Engineer: A phenylalanine in one of the target's loops, ringed by binder side chains, marks this site. The target is a transposase/IS protein from Planctomycetia, possibly a single domain, and the minibinder has 69 residues.

Target: MEKGLEDYDFSAIKSISKQKILELSRCEWVRQCSNVCLLGQPGTGKTHLSIGLGLSACREGIKTKFFTAASLVTQLEEAQKQYSLDRFLKRLDKIDLLIVDELGYLSFSRAGAELLFQVFADRYERRSLLITSNLAFSDWGKSFRANE

Starting binder: MYKSIEVRYDPEKNALYALLTREDGSTKRKYLKNPDSPGYKVLLRLAAKSEKKGRPIKAIPLDEEPLLQ

Folding the sequences together gives this model.
Amino acid sequence: MEKGLEDYDFSAIKSISKQKILELSRCEWVRQCSNVCLLGQPGTGKTHLSIGLGLSACREGIKTKFFTAASLVTQLEEAQKQYSLDRFLKRLDKIDLLIVDELGYLSFSRAGAELLFQVFADRYERRSLLITSNLAFSDWGKSFRANE
Amino acid sequence: MYKSIEVRYDPEKNALYALLTREDGSTKRKYLKNPDSPGYKVLLRLAAKSEKKGRPIKAIPLDEEPLLQ
Repeated sequence: MEKGLEDYDFSAIKSISKQKILELSRCEWVRQCSNVCLLGQPGTGKTHLSIGLGLSACREGIKTKFFTAASLVTQLEEAQKQYSLDRFLKRLDKIDLLIVDELGYLSFSRAGAELLFQVFADRYERRSLLITSNLAFSDWGKSFRANE
Repeated sequence: MYKSIEVRYDPEKNALYALLTREDGSTKRKYLKNPDSPGYKVLLRLAAKSEKKGRPIKAIPLDEEPLLQ
């Protein structure tokens, strides 16, 4: 489902994070080949924001593709089995903004993880990644949690 | 308020952290839990590459209120 930033409920996130998201929607970071990670618990709308940022990039003429981390790994492994990995990688190489959703807790094979890292490493400094993740912060830096 | 937040790699702990930089230039580290997942390791390796190249991964925490103060 395609959802723009105008449909996102920014009251679910802090105003400073809203400012950063709106800045990203201007796409200068993509033109600079920077990488960005959205961090948040389930239910914060990371997927909606990533799709919305992707739509903003498309409006700017930026070649953009969306995958979940699991689906990208699956497609890389399938391409490898079918002796078409080089063709798949060449298609990805044409994408200016690659959006990889839900990188973090999901399990996939070690071989699949290596293929995914190869994609990320080959793109570094030449293209942009937008990654979403629900990785949690360590409680060590949040001693106030003990008073709950 | 934080001026910037970045995902960084700590080679001594072999761990990911968010580096929070305040407007006065002071910094704070908030480590990410390591779930021993392939996805964590992929992000860790990307962050390590970013350290070597001097182009850190920018981070936007959406619901971590104490991190933004």

Analyst: That residue is the target's Phe137. Every structure and outcome here is computed, not measured. Swapped residues are the binder's, their contacts are the target's, and the baseline is the best design so far.

Engineer: In P35Q/Y40W/L43F, Pro35 rests on Tyr105 and Leu135, while Tyr40 meets Leu135 and Leu43 grazes it. Keep or drop?

Analyst: Drop it; predicted binding suffers. Phe43 reaches Leu103, but Gln35 loses Leu135, and backbone bonds to Ala136 and Ser138 disappear. The larger rings may displace that target loop.

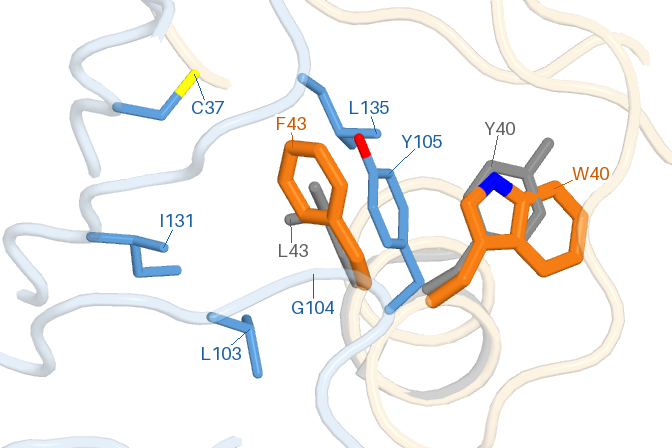
L43F and Y40W near Leu103, Gly104 and Leu135, with old side chains gray, new ones orange and target residues blue. The close-ups each come from a single predicted structure, whose polar contacts are dashed; only those that persist from model to model count as bonds in the text.

Engineer: Assess whether L32S/P61L/E64V damages binding. All but Pro61, whose backbone bonds to Ser17, touch Phe137.

Analyst: It does, in the prediction. Leu61 gains Leu39 and Phe137, and Val64 meets Lys14. Ser32 still touches Phe137, but probably covers the ring poorly.

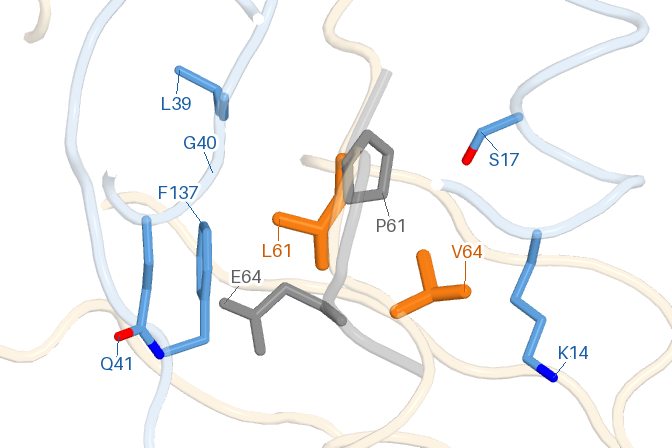
P61L and E64V with Lys14, Ser17, Leu39 and Phe137.

Engineer: Is V7S/G39R/L68I predicted to bind better? Val7 grazes Cys37, Gly39 skims Leu103 and Phe108, and Leu68 has no steady partner.

Analyst: No, far worse, with no reliable pose. Arginine may not fit glycine's tight, greasy spot, though the other swaps could contribute.

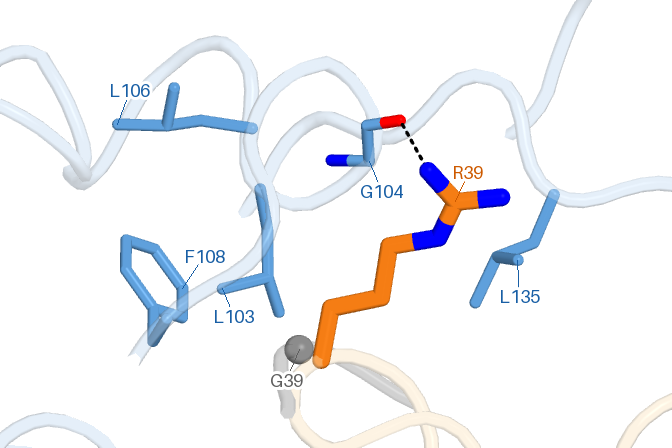
G39R beside Leu103, Leu106 and Phe108.

Engineer: Does Y31F/P35L/E65V bind more tightly? Tyr31's backbone pairs with Ser138, Pro35 covers Tyr105 and Leu135, and Glu65 salt-bridges Lys14.

Analyst: No, modelled binding is weaker. Phe31 adds Trp140, but losing the Tyr105 contact and the salt bridge may outweigh that.

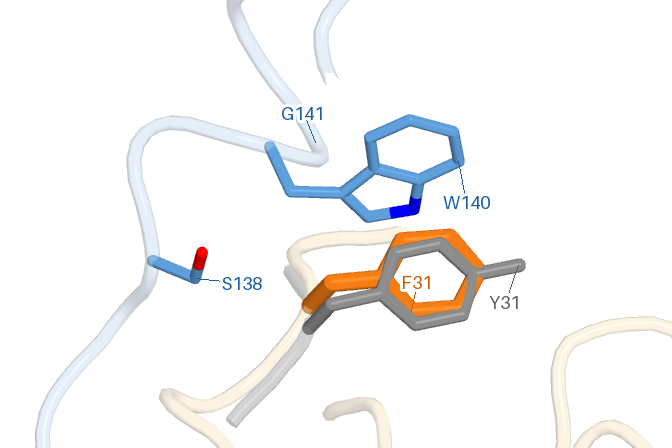
Y31F with Ser138, Trp140 and Gly141.

Engineer: Does E23Q/R55K/P66K improve complementarity? Only Arg55 has steady contacts, with Gln32, Cys33, Tyr124 and Glu125.

Analyst: Yes, predicted binding improves, making this the baseline. Lys55 keeps its bonds to Gln32 and Tyr124 and meets Ser34, while Gln23 and Lys66 stay clear. The contacts don't explain the gain.

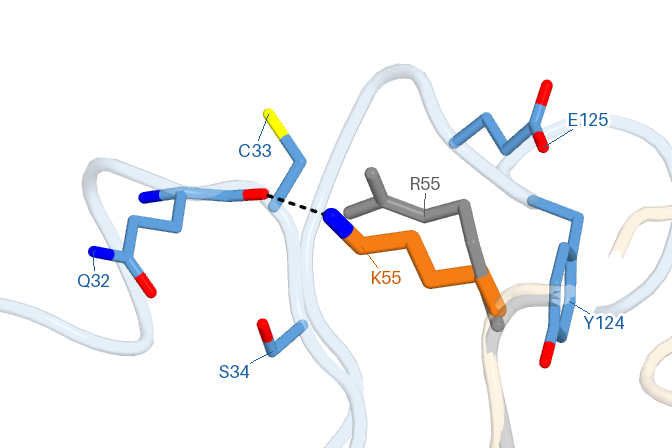
R55K with Gln32, Ser34 and Tyr124.

Engineer: Does Y2R/K49R/E64I compromise binding? Tyr2 brushes Lys20, Lys49 lies against Ala121 and Tyr124, and Glu64 now has no steady partner.

Analyst: Yes, according to the prediction. Ile64 reaches Lys14, but Arg49 loses Tyr124, perhaps because its broad charged tip suits that patch poorly.

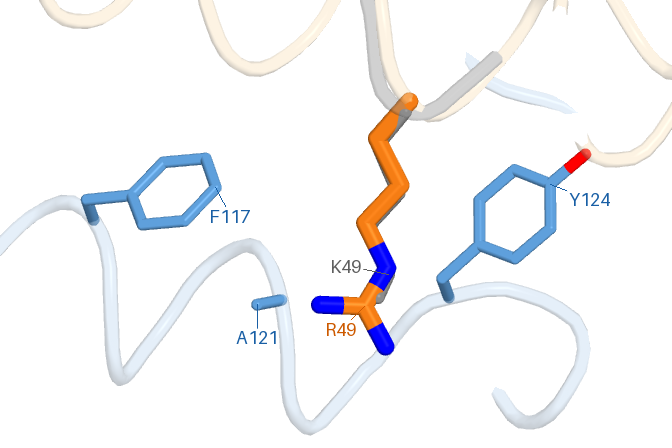
K49R with Phe117, Ala121 and Tyr124.

Engineer: Would you keep K33I/I57T/K58R? Lys33 lies along Ala136, Phe137 and Ser138, Ile57 touches Asn35, and Lys58's backbone pairs with Asn35 and Cys37.

Analyst: Drop it; predicted binding falls sharply. Arg58 gains a salt bridge to Glu23, but Ile33 holds only Ala136, and packing on Tyr105 goes. A branched side chain may follow this loop poorly.

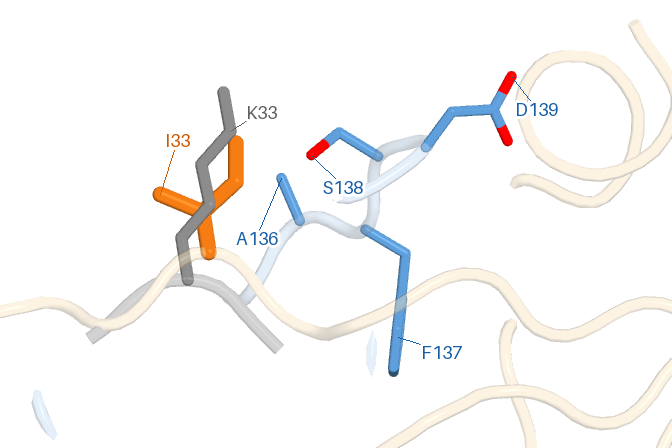
K33I with Ala136, Phe137 and Ser138.

Engineer: Assess whether I5W/R45K/I57Y hurts. Ile5 has no steady contact, Arg45 meets Glu114 and Phe117, and Ile57 touches Asn35.

Analyst: It does, badly, in the model. Lys45 keeps both partners, Trp5 reaches Leu39 and Phe137, and Tyr57 bonds to Asn35. Yet contacts with Tyr105 and Leu135 are lost, so the added bulk may unseat the binder.

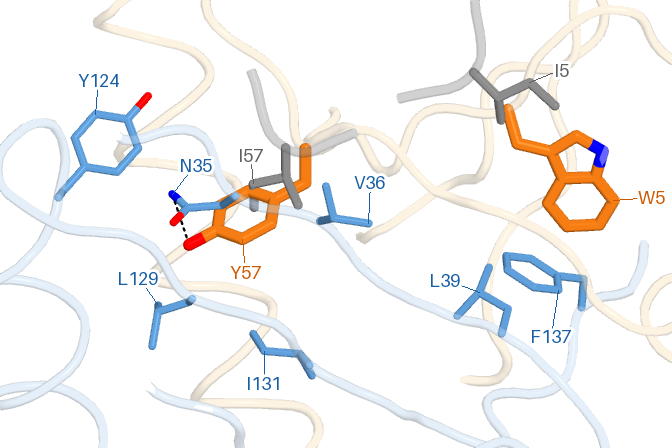
I57Y and I5W with Asn35, Leu39 and Phe137.

Engineer: Is A18E/L43K/L67I the better binder? Ala18 and Leu67 touch Phe137, and Leu43 skims Leu103, Ile131 and Leu135.

Analyst: No, it is predicted far worse and has no dependable pose. Burying charges against nonpolar surfaces is the likely cost.

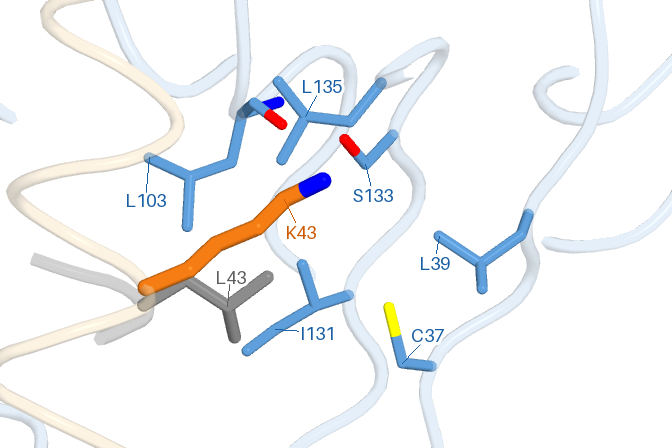
L43K laid onto the earlier design's pose, near Leu103, Ile131 and Leu135.

Engineer: Does L46V/S50A/A59V bind more tightly? Leu46 sits on Phe120 and Tyr124, Ser50 on Tyr124, and Ala59 grazes Cys37 and Leu39.

Analyst: No, computed binding is much weaker. Val46 adds Phe117 and Val59 packs closer, but backbone bonds to Ala136 and Ser138 vanish. The valines may alter how the binder sits.

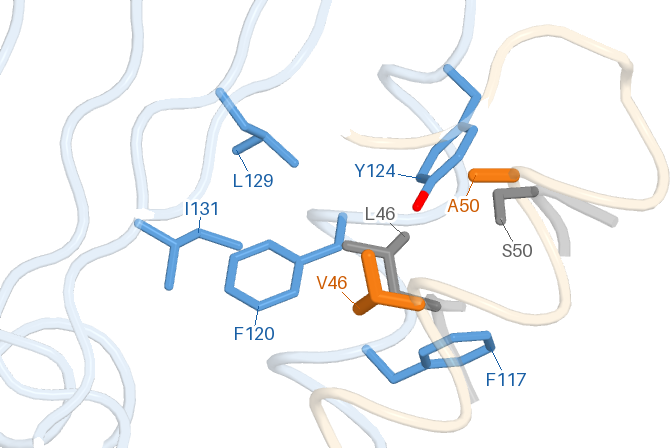
L46V and S50A with Phe117, Phe120 and Tyr124.

Engineer: Does R45H/L46D/K49R improve the fit? These helix residues cover Glu114, Phe117, Phe120, Ala121 and Tyr124.

Analyst: No, predicted binding worsens greatly and the pose shifts. His45 loses the Glu114 salt bridge, Asp46 leaves the aromatic rings, and Arg49 only grazes Ala121. Aspartate probably cannot replace leucine on this greasy face.

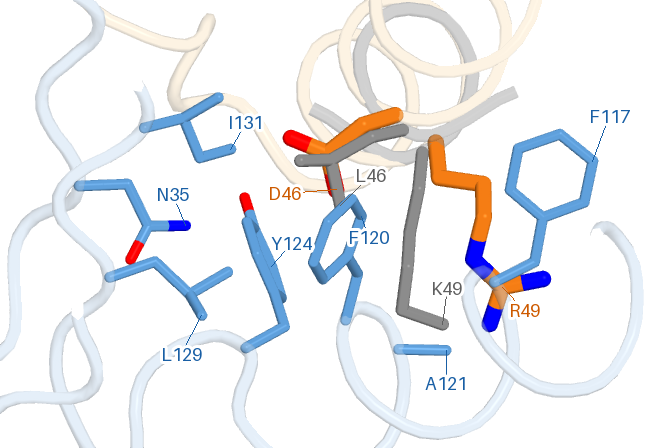
L46D and K49R with Phe120, Ala121 and Tyr124.

Engineer: Does P38Y/K55L/D63E compromise binding? Pro38 touches Ser107 and Phe108, Lys55 bonds to Gln32 and Tyr124, and Asp63 nestles against Gly40, Gln41 and Thr44.

Analyst: Yes, severely, in the prediction. Tyr38 gains neighbours, but Leu55 loses Gln32 and Glu63 loses Gly40. Those losses may matter, as may removing proline from the helix's start.

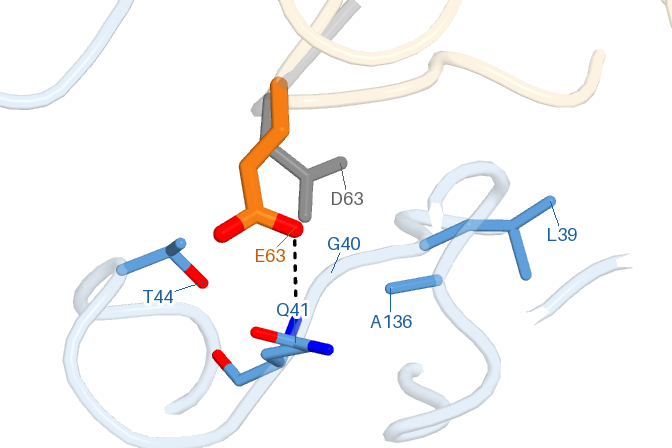
D63E with Gly40, Gln41 and Thr44.

Engineer: Keep or drop K30A/E64R/L67M? Lys30 and Leu67 flank Phe137, and Glu64 lacks a steady partner.

Analyst: Drop it; modelled binding suffers. Ala30 hardly reaches Phe137, Met67 leaves it, and Arg64 only brushes Gln41. Uncovering the ring probably hurts.

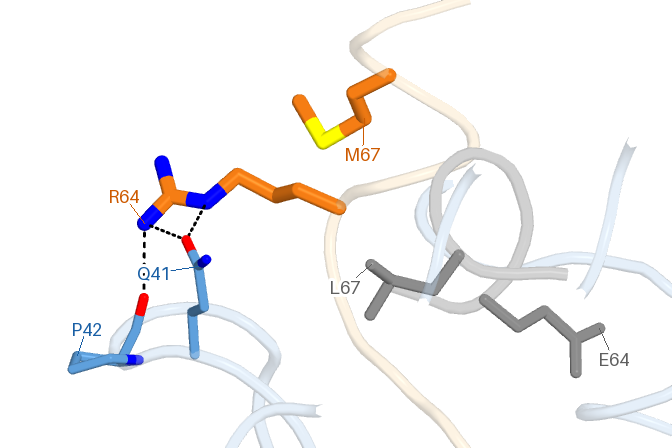
E64R and L67M near Gln41 and Pro42, with the old binder laid onto the new pose.

Engineer: Assess whether I5V/S50A/K55R damages binding. Ile5 has no steady contact, Ser50 touches Tyr124, and Lys55 meets Gln32, Ser34 and Tyr124.

Analyst: It doesn't; predicted binding is about level, so the baseline stays. Ala50 keeps Tyr124, and Arg55 regains Cys33 and Glu125. This suggests that R55K hardly explains the earlier gain, nor S50A the earlier loss.

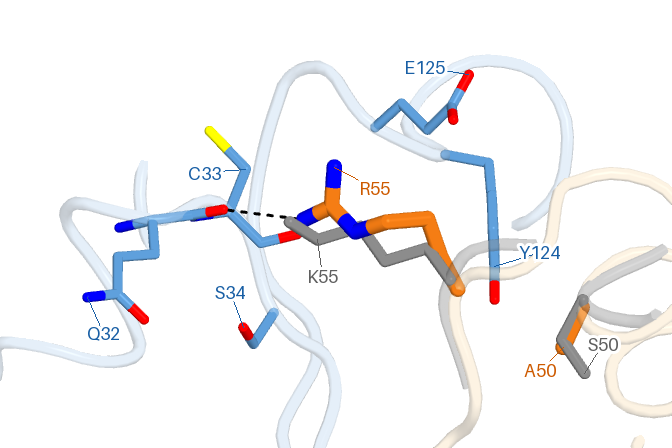
K55R and S50A with Gln32, Cys33, Tyr124 and Glu125.

Engineer: Is V7Y/K33R/G39N predicted better? Val7 grazes Cys37, Lys33 lines the Phe137 loop, and Gly39 skims Leu103 and Phe108.

Analyst: No, far worse, without a trustworthy pose. Crowding at the binder's Gly39 is again plausible, but its Val7 changes both times too.

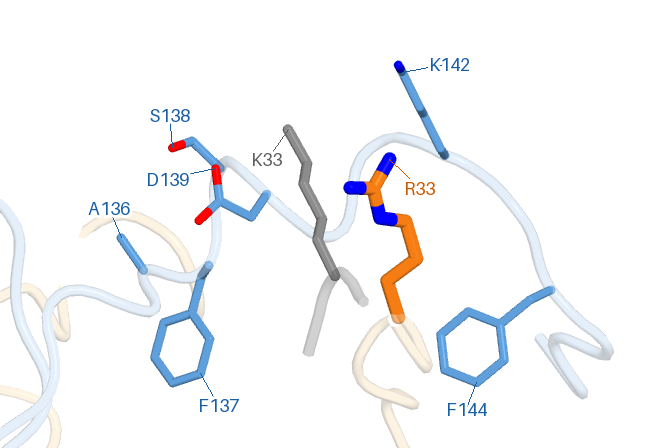
K33R with Ala136, Phe137 and Ser138.

Engineer: Does M1E/Y31N/E65K bind more tightly? Met1 brushes Ile16, Tyr31 pairs with Ser138, and Glu65 with Lys14.

Analyst: No, it is expected to bind more weakly. Asn31 preserves the backbone bond, but Lys65 abandons Lys14, plausibly through charge repulsion.

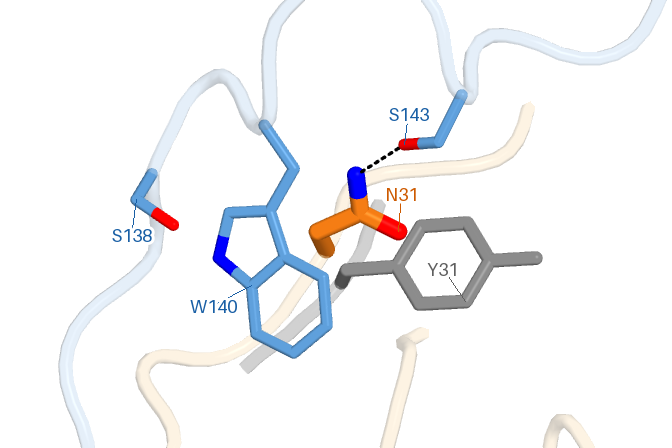
Y31N with Ser138, Trp140 and Ser143.

Engineer: Does K49L/P61V/L62M improve complementarity? Lys49 touches Ala121 and Tyr124, Pro61 bonds to Ser17, and Leu62 sits among the target's Ile13, Thr44, Lys46 and Leu49.

Analyst: Yes, predicted binding improves, and this becomes the baseline. The binder's Leu49 keeps both partners without a charge, Val61 meets Leu39 and Phe137, and Met62 adds Gly40. Better nonpolar packing may help, but no swap is isolated, and P61L makes similar contacts in a design predicted weaker.

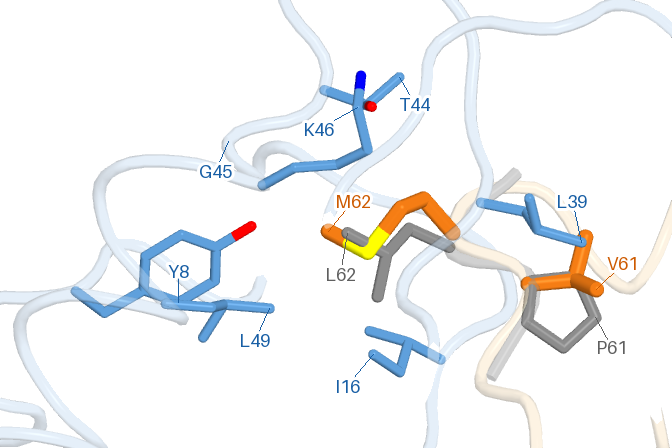
L62M and P61V with the target's Leu39, Thr44, Lys46 and Leu49.

Engineer: Which design is best overall?

Analyst: That one, which carries E23Q/K49L/R55K/P61V/L62M/P66K and has a confidently predicted interface.

Final binder: MYKSIEVRYDPEKNALYALLTRQDGSTKRKYLKNPDSPGYKVLLRLAALSEKKGKPIKAIVMDEEKLLQ

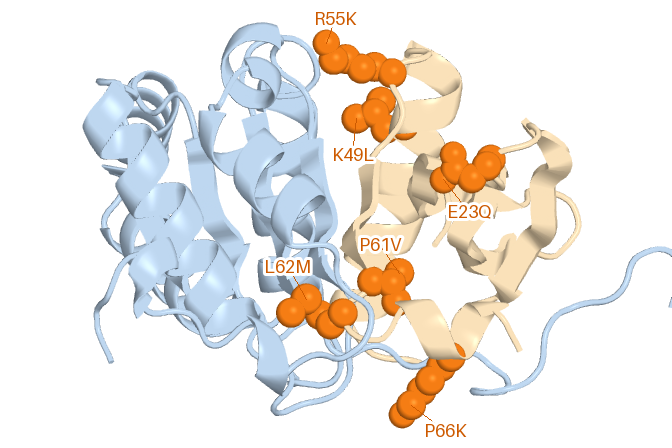
The final complex, with the target pale blue, the binder pale orange and side chains that differ from the start as orange spheres.

Engineer: What does this target want from a binder?

Analyst: The predictions favor backbone pairing at both ends of the site. Binder positions 58, 60 and 62 bond to Asn35, Cys37 and Leu39, while 31 and 33 bond to Ser138 and Ala136. Between them, the binder's Val42, Leu46 and Leu49 supply aliphatic packing against the helix bearing Phe120 and the adjoining Tyr124, with Pro35 on Tyr105 and Leu135.

They also favor enclosing the target's Phe137 with Ala18, Leu32, Val61, Leu67 and the long stems of Lys30 and Lys33. The binder's Ile60 and Met62 fill nonpolar spaces along the paired strand. Charges suit the rim, with Arg45 facing the target's Glu114, Glu64 and Glu65 near its Lys20 and Lys14, and lysine or arginine at binder position 55.

Since swaps come in groups, the warnings are inferences. Avoid charges at binder positions 18, 43 and 46, replacing Gly39 or Val7, and bulk that gains a local contact while loosening the hold on the target's Tyr105 and Phe137 loops.